# Substitutions in a minibinder against a BioF2-like acetyltransferase domain

The target was a BioF2-like acetyltransferase domain-containing protein from Bacteroidales.

Target sequence: MSCRRLRAENLGAECSRMCLFGPIVGRRNSILRWNKMWTFNICNDWNTISSPQYVAWWKNLLDTSLTSHVFYHPTLVKAWIETYSPLRNMTPFFISGVDADSGNEVFFPMIVWRRNWKHIWLKIALPVGFSDYDYHDPIFRVMPSDVGLFWNELVSLLKTYDFDKVIIDGIKEHLVYKDENWHRNEPCPYLNLSNIQNEDQLLMFFKSSLRGDIRRQIRRMNEIGEVSLKEYSFFDEAKITFQKFIQEHSLRWPHAYKAPYFHQNMLVEGLNSIVHFSSLNIGRVAVAWHLGFEYDGVYYYYMPAGDHSYSNLSPTKIHLYFLIRRAIEKGYKIFDHLRGEENYKQGFSNGLDYVNSLTINNQSLGSEIKNGIEKIISKLR

Starting binder: MRFRRGDHLSFEESLSLSEEDLYDFLLFTDPSEDEAEDYLWVYFKNRGHSFREIRRIVFSFFLSF

Modelled complex:
């Protein structure tokens, strides 16, 4: 039994119930300030989290929620945890919750990372996938009526733990309460496809210079060989070209990877489900690749790479065009360019969202001592 | 390498380092964990890396310990 239910509000909840029906009695009028809505449960055990029973509840919540996103799909969460947990002391801290008034449910998978820096160990709580995935919105069964209260109660719970830091990043604008505690981060461009129903409408959506460039580059490619989008259905089919994809992607920052099997694990686990791997081919030659995701009518543009020897043909840009056309043909509602305002995204989007972050530095004596020791060691080195 | 305890570079000065020299600076001198993260973010942001790429670089750097 490794999962523990935590009820940080137990005494407050009992007190709140007693105060609901009475006049103000000798104490402050705390009814307006004592709105205990959420009961949280924490599961730390990966065997329990990955059990069929837990995954069935998790998947049902994900599939029925308006706040869902692909990054909290069990396939991606499993790929991330099983890749990185063996490399470091990272333990699950999976939060589930029930709102006592409405019966609403929430799922917010976090981890605790025991990070060492020059002999100082810190306990840092972060959302699962913080290093690789773009969105970390909690999954609510229905949109909460008071999202600020949810965060206030969750933050209060998290402060009862001996974390040195809690870093919650990647929270979309509609799930934050605007105050000084939330920091707005980078934009998230997307293409709403509701008014773009075929290729002709897609081409007319583009500015004339982009439309002309797309047509010109496709013609130049066709002079070499037939241009096509190739989609891969299983890993054995993709294996050789996937190695080339990783090789080309790594050319931009060859020292960044410490877990090279992470994306391979995604393909092995997720092809023919929510993981999509494709190449743009000229004849039989792949000149661009993309590893992305598709879930609930949304296509996620995650990891493109181009063959550097074909860079004069803009192969990743043309591949992106083919992927958007495919998303239209499949009836998707959103093509999501994810976090960042890279120049190419501007011509391929008609909407903009933002992600936000919240950081909690623990004020416990233990955390203050660790921080003071780190500063002393830094000065002595 | 050429870095030792007590050496200091401003963020602007660090931008001229090779990636290998940046890592050597962070490992062999005295930045705090937060300072090391800041050097990494400034350096790779200046080289035009996306937010996602920098998060991965920072995670991978600290994962090595």
């Amino acid at each position: 039994m490794s999962c523990r239910r935590l009820r940080a509000e137990n005494l407050g909840a009992e007190c709140s119930r007693m105060c609901l029906f009475g006049p103000i009695v000798g104490r402050r009028n705390s009814i307006l300030r004592w709105n205990k809505m959420w009961t949280f449960n924490i599961c730390n055990d990966w065997n329990t989290i990955s059990s069929p029973q837990y995954v069935a509840w998790w998947k049902n919540l994900l599939d029925t929620s308006l706040t869902s996103h692909v990054f909290y799909h069990p396939t991606l969460v499993k790929a991330w945890i099983e890749t990185y947990s063996p490399l470091r002391n990272m333990t699950p801290f999976f939060i589930s919750g029930v709102d006592a008034d409405s019966g609403n449910e929430v799922f917010f998978p976090m981890i605790v990372w025991r990070r060492n820096w020059k002999h100082i160990w810190l306990k840092i709580a972060l959302p699962v996938g913080f290093s690789d995935y773009d969105y970390h919105d909690p999954i609510f069964r229905v949109m909460p009526s008071d999202v600020g209260l949810f965060w206030n109660e969750l933050v209060s719970l998290l402060k009862t733990y001996d974390f040195d830091k809690v870093i919650i990043d990647g929270i979309k604008e509609h799930l934050v309460y605007k105050d000084e505690n939330w920091h707005r981060n980078e934009p998230c461009p997307y293409l709403n496809l509701s008014n773009i129903q075929n290729e002709d409408q897609l081409l007319m959506f583009f500015k004339s210079s982009l439309r002309g460039d797309i047509r010109r580059q496709i013609r130049r490619m066709n002079e070499i060989g037939e241009v096509s989008l190739k989609e891969y259905s299983f890993f054995d089919e993709a294996k050789i070209t996937f190695q080339k994809f990783i090789q080309e992607h790594s050319l931009r920052w060859p020292h960044a990877y410490k877990a090279p099997y992470f994306h391979q694990n995604m393909l092995v686990e997720g092809l023919n489900s929510i993981v999509h791997f494709s190449s743009l081919n000229i004849g039989r030659v792949a000149v661009a690749w993309h590893l992305g995701f598709e879930y609930d009518g949304v296509y996620y543009y995650y990891m493109p790479a181009g063959d550097h020897s074909y860079s004069n043909l803009s192969p990743t840009k043309i591949h992106l065009y083919f992927l958007i056309r495919r998303a239209i043909e499949k009836g998707y509602k959103i093509f999501d360019h994810l976090r960042g305002e890279e120049n190419y995204k501007q011509g391929f989007s008609n909407g903009l969202d933002y992600v936000n972050s919240l950081t909690i530095n623990n004020q416990s004596l233990g955390s203050e001592i660790k921080n003071g020791i780190e500063k002393i060691i830094s000065k002595l080195r | 390498m050429r870095f030792r305890r007590g050496d200091h570079l401003s963020f602007e000065e660090s931008l001229s380092l090779s990636e290998e020299d940046l890592y050597d600076f962070l490992l062999f001198t005295d930045p705090s964990e937060d300072e090391a993260e800041d050097y990494l973010w400034v350096y790779f942001k200046n080289r035009g890396h996306s937010f996602r790429e920098i998060r991965r670089i920072v995670f991978s750097f600290f994962l090595s310990f």

All structures, and all verdicts on whether binding rose, fell or held, were computed rather than measured.

## The surfaces around target W117 and W253

The first mutant was E33A+I57V. Binder E33, in helix 3, lay against target W117 and formed a salt bridge with target R115, while I57, in helix 4, touched target A256. The pair was predicted to improve binding and became the template, the design on which further mutants were built. A33 kept the tryptophan contact, V57 met target W253, and binder R56 gained a hydrogen bond to target Y302. The salt bridge was apparently dispensable, though neither substitution could be credited alone.

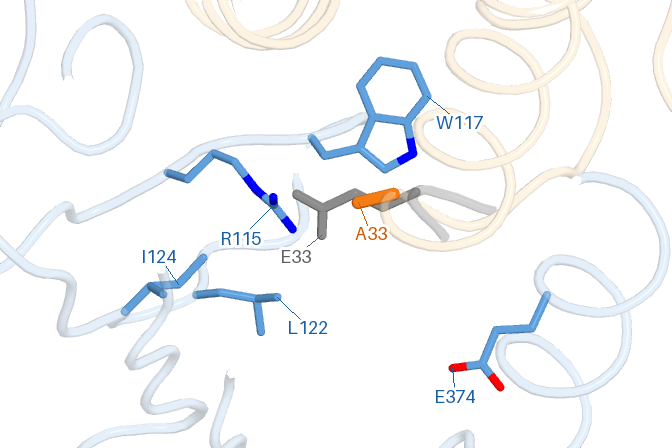
E33A near target R115 and W117, with the old side chain gray, the new one orange and target residues blue. These views use one predicted model apiece and draw its polar contacts as dashes; a bond that most other predictions lack is treated as absent in the text.

Next came L27T+S32T+H49Y. Binder L27, in helix 2, rested on target W117; in the loops, S32 grazed that same ring and H49 leaned on target W253. This mutant was superior by the score and replaced the template. The T27 backbone hydrogen-bonded to target K118, T32 additionally brushed target E374, K375 and S378, and Y49 stayed on W253. Binder E53 also gained a hydrogen bond to target H249, so added polar contacts may have contributed.

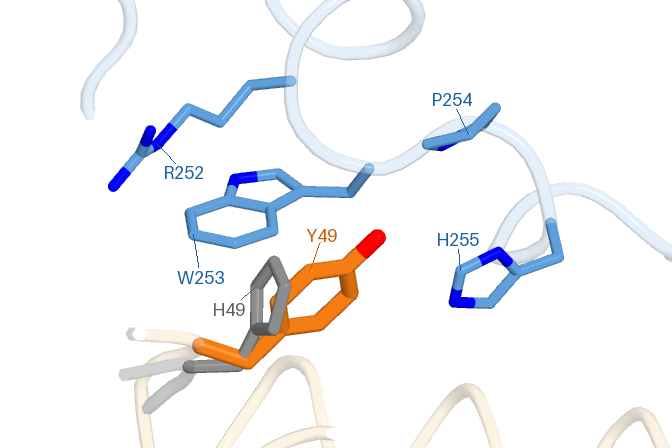
H49Y beside target R252, W253, P254 and H255.

In A36I+F51S+F65Q, binder A36 and F65 had both touched target W117, while F51, in helix 4, had lain against target E186 and R339. The result was a predicted loss, and the template stayed. I36 and Q65 still reached the tryptophan, and S51 hydrogen-bonded to target E186, but the backbones of binder L26 and T27 let go of target K118. Altered packing around W117 may have disturbed the neighboring lysine.

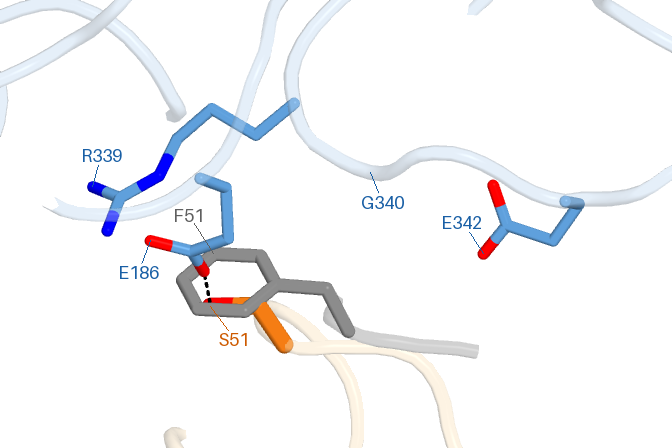
F51S with target E186, R339 and E342.

## Helix 4 and the binder's loops

R5Q+R55E+L63Y changed binder R5, which touched target R381, and L63, which touched target Y84. It also reversed the charge of R55, which paired with target D134 and hydrogen-bonded to the target Y133 backbone. By the model, this mutant was far less likely to bind. It could not be placed reliably on the target. An acid facing D134 was a plausible cause, but the other substitutions could have shared the blame.

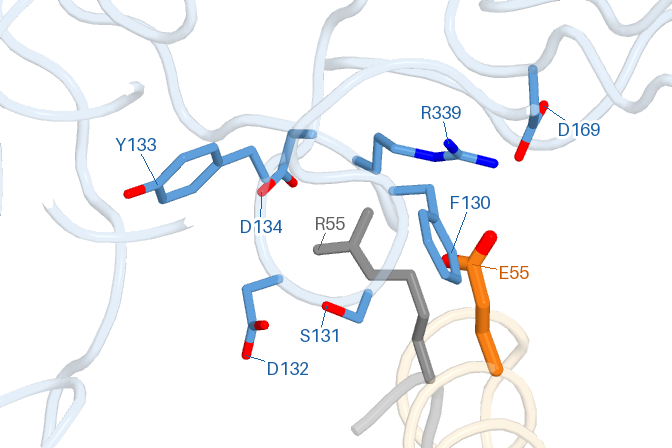
R55E among target D132, Y133, D134, D169 and R339.

T32K+E35Q+Y49F involved lighter contacts: binder T32 skimmed target W117 and the helix bearing E374, binder E35 had no steady partner, and Y49 sat against target W253. The combination was predicted to be very harmful. No trustworthy bound arrangement emerged, leaving no contacts to show whether the added lysine, the lost acid or the missing hydroxyl mattered.

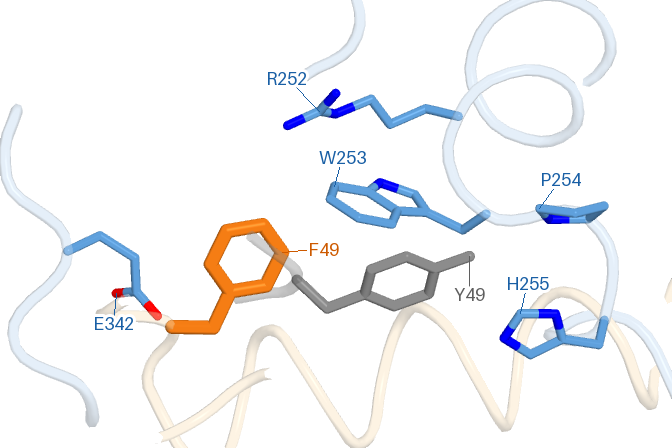
Y49F, laid onto the earlier design's pose, near target W253 and P254.

S50P altered a single loop residue just before helix 4, where the serine had touched target E342. It was predicted to be helpful and was carried forward. P50 kept that contact and added target W253, while binder R56 gained a hydrogen bond to target H263. Proline restricts the backbone and offers a nonpolar ring, so it probably both steadied the loop and suited the tryptophan's flat face.

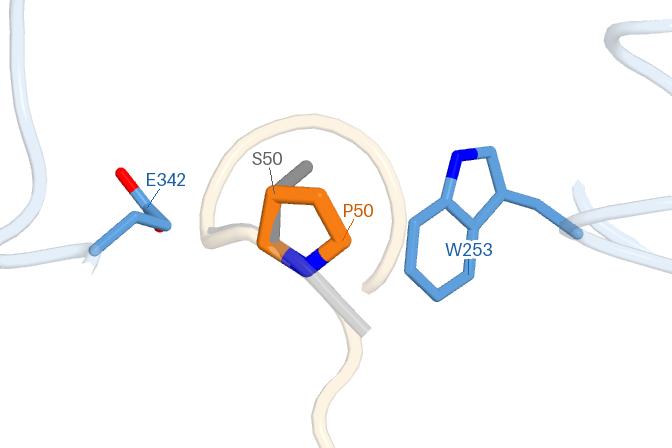
S50P with target W253 and E342.

L26I+T32Y+F59T followed. The binder's L26 backbone had bonded to target K118, T32 had touched target E374, and F59 had nestled among target Y84, M90, W113, F130 and S131. A large predicted loss resulted, with no dependable placement of the binder. A small, polar threonine would fill that mostly hydrophobic pocket poorly, which made F59T the leading suspect, although it was never tested alone.

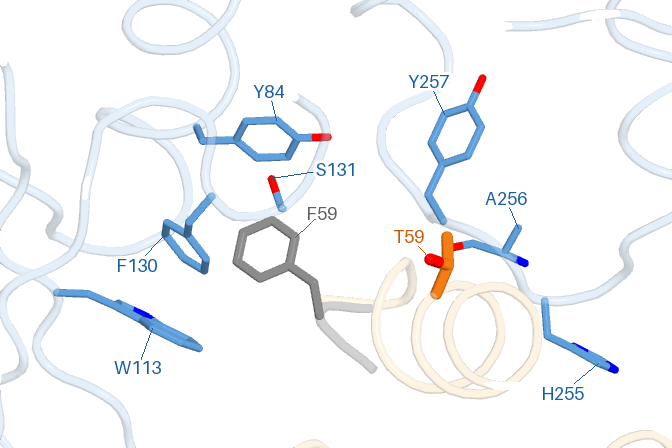
F59T, overlaid on the earlier design's pose, among target Y84, W113, F130 and S131.

## The charged patches near target E186, D132 and R381

F51N removed the binder ring that lay against target E186 and R339, at a position whose backbone bonded to target E342. The substitution was predicted to be harmless, but it offered no advantage and was not kept. N51 hydrogen-bonded to target E186, and binder R55 gained a salt bridge to the same acid while losing its bond to the target F130 backbone. This polar patch seemed not to need an aromatic partner.

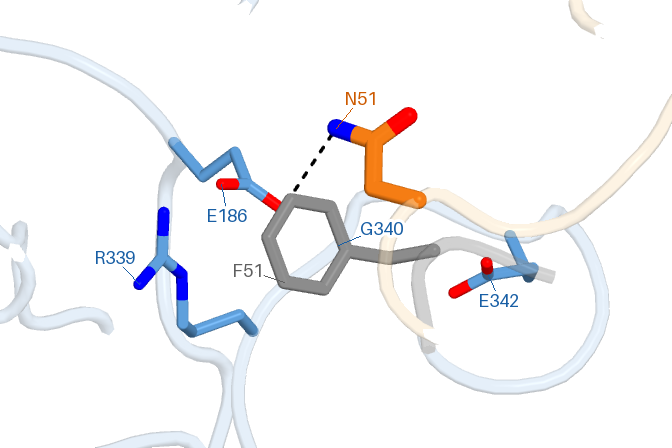
F51N next to target E186, R339 and E342.

D34E+R55L+R56L lengthened binder D34, the salt-bridge partner of target K165, and replaced two arginines. R55 had bonded to the backbone of target F130 and Y133; R56 had paired with target D132 and hydrogen-bonded to target H263 and Y302. The mutant was far inferior by the score, and its position on the target was uncertain. Leucine side chains can make none of those polar interactions, which likely explained much of the loss.

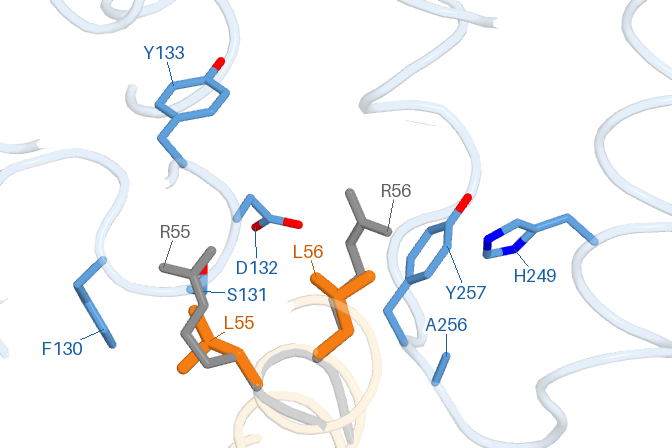
R55L and R56L, set onto the earlier design's pose, near target F130, D132, Y133 and A256.

R5D reversed the charge of a binder loop residue that touched target L380 and R381 and hydrogen-bonded to the latter's backbone, despite their like charges. It was predicted to impair binding severely. D5 found no steady partner. Binder D30 gained a salt bridge to target K118, but L26 and T27 lost their backbone bonds to that lysine, and binder E19 lost its bond to target H255. The arginine's reach and hydrogen bonding may have outweighed any repulsion.

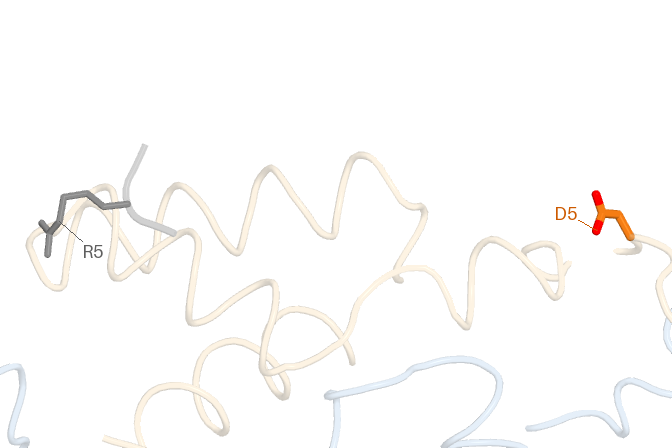
R5D, with the old binder laid onto the new pose and no target residue close enough to draw.

R5D+F51W+R56Y combined that reversal with aromatic substitutions at binder F51, beside target E186, and R56, the partner of target D132. The model rated it much less likely to bind. W51 hydrogen-bonded to target E186, and Y56 touched target D132, A256, Y257 and M303 but could not form the salt bridge. Since R5D alone caused a large predicted loss, the effect of the new rings remained unclear.

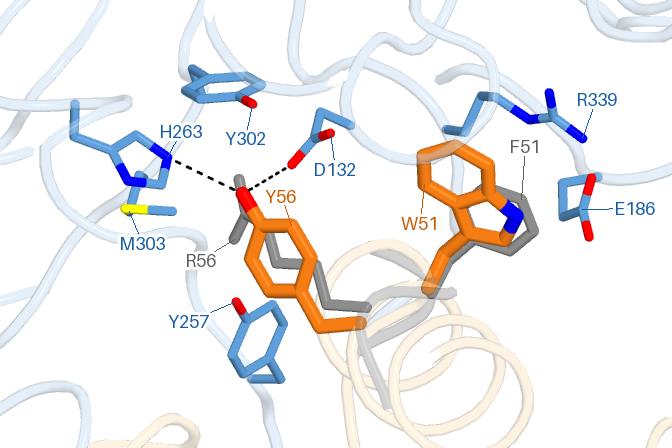
R56Y and F51W with target D132, E186, Y257, H263 and R339.

## The target's W253 loop and the binder's helix 4

In E19P+P31A+F51G, binder E19 had hydrogen-bonded to target H255, the P31 backbone had bonded to target W117, and F51 had covered target E186 and R339. This was a predicted gain and became the template. P19 rested on the histidine, the A31 backbone bonded to both target W117 and K118, and G51 made only glancing contact. Binder R55 gained a salt bridge to target E186, and Y49 reached target P254. That bridge had also appeared with F51N without benefit, so it probably did not explain the gain alone.

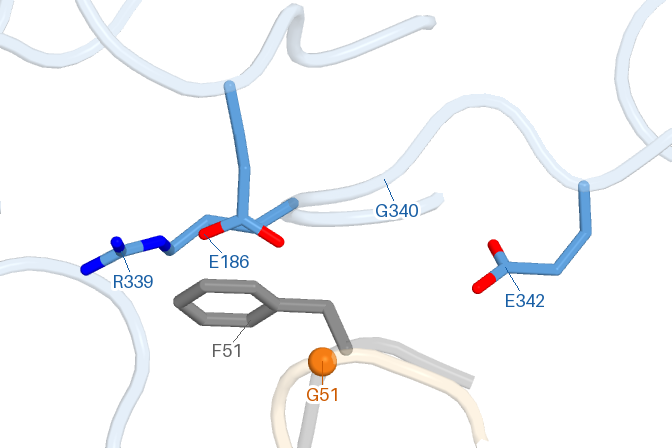
F51G near target E186, R339 and E342.

Y49I+R55E replaced binder Y49, which lay along target W253 and P254, and R55, now paired with target D134 and E186. Predicted binding fell sharply. I49 had no lasting contact, E55 sat near the like charge of target D169, and binder R56 lost its bond to target H263. Lost ring packing and charge repulsion could both have contributed.

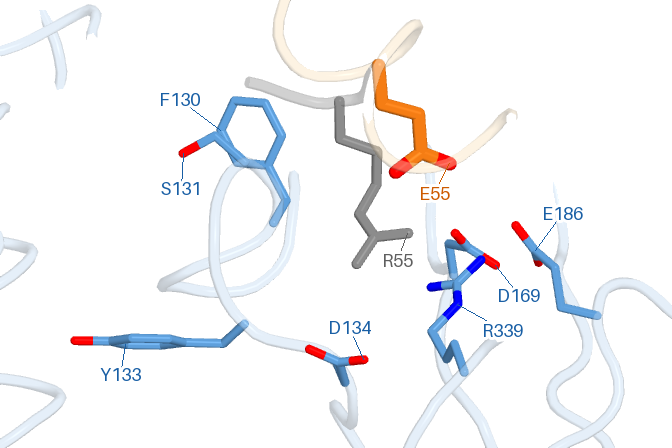
R55E with target D134, D169, E186 and R339.

T32S+V57I restored two starting residues. Binder T32 had touched target E374 and S378, and V57 had touched target H255 and A256. Predicted binding was essentially unchanged, so the template stayed. S32 made lighter contact and I57 kept the valine's partners, suggesting that both sites tolerated conservative changes.

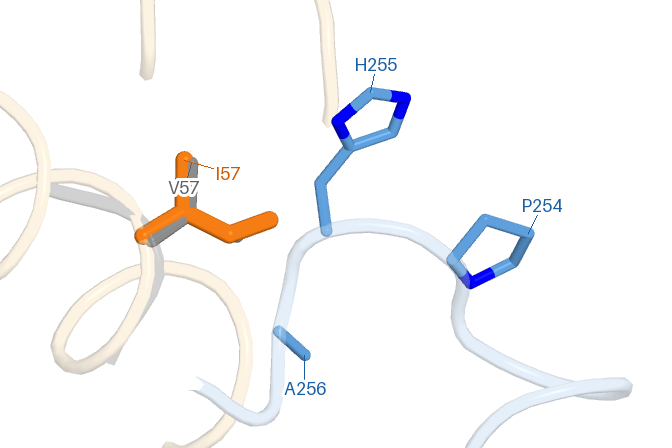
V57I beside target P254, H255 and A256.

A31L+E53L+R55E changed binder A31, whose backbone held target W117 and K118; E53, which bonded to target H249; and R55, the partner of target D134 and E186. The mutant was inferior by the score and was dropped. L31 kept the backbone bonds, and L53 lay against target H249, W253 and A256. E55 again sat near target D169 but also paired with target R339, which may have made this loss milder than those of the other R55E mutants.

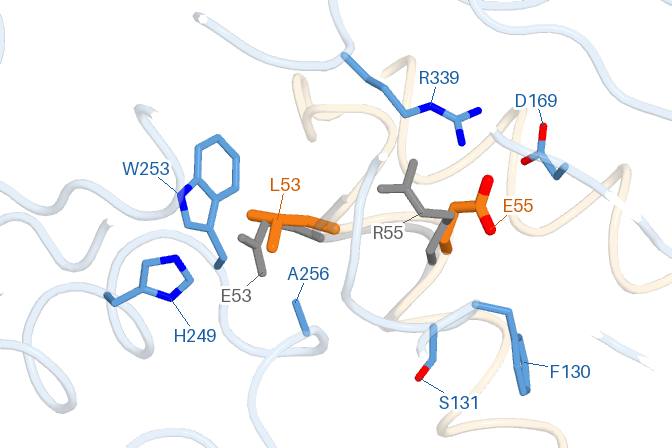
R55E and E53L among target D169, H249, W253 and R339.

## What the target wants from a binder

The best design carried E19P+L27T+P31A+S32T+E33A+H49Y+S50P+F51G+I57V and was, by the model, far more likely to bind than the starting binder.

Final sequence: MRFRRGDHLSFEESLSLSPEDLYDFLTFTDATADEAEDYLWVYFKNRGYPGREIRRVVFSFFLSF

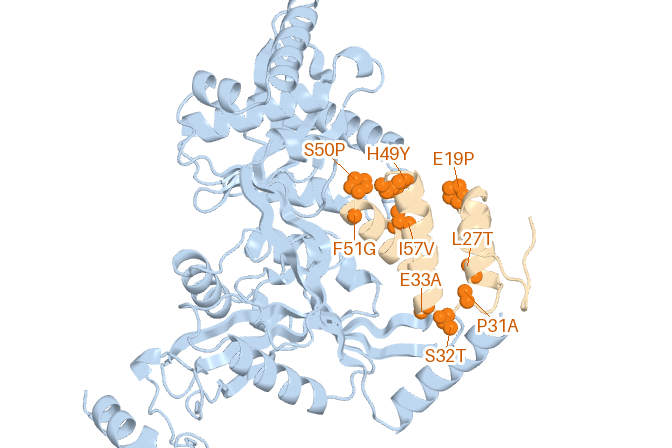
The final complex, with the target pale blue, the binder pale orange and side chains that differ from the start as orange spheres.

The predictions favored a helix 4 with arginines at binder positions 52, 55 and 56 facing target D132, D134 and E186, and with F59 in the pocket around target Y84 and W113. Binder F61 and F62 lay against target W117, though they, like R52, were never varied. At target W253, the preferred partners were tyrosine at binder position 49 and proline at 50, the only gain traced to a single substitution. Binder residues 26, 27, 29 and 31 held target K118 through their backbones, while small side chains sufficed at 33 and 51.

The predictions argued most directly against aspartate at binder position 5. They also disfavored mutants that replaced binder R55, R56, F59 or Y49, or put lysine or tyrosine at 32, although that evidence came entirely from combined substitutions.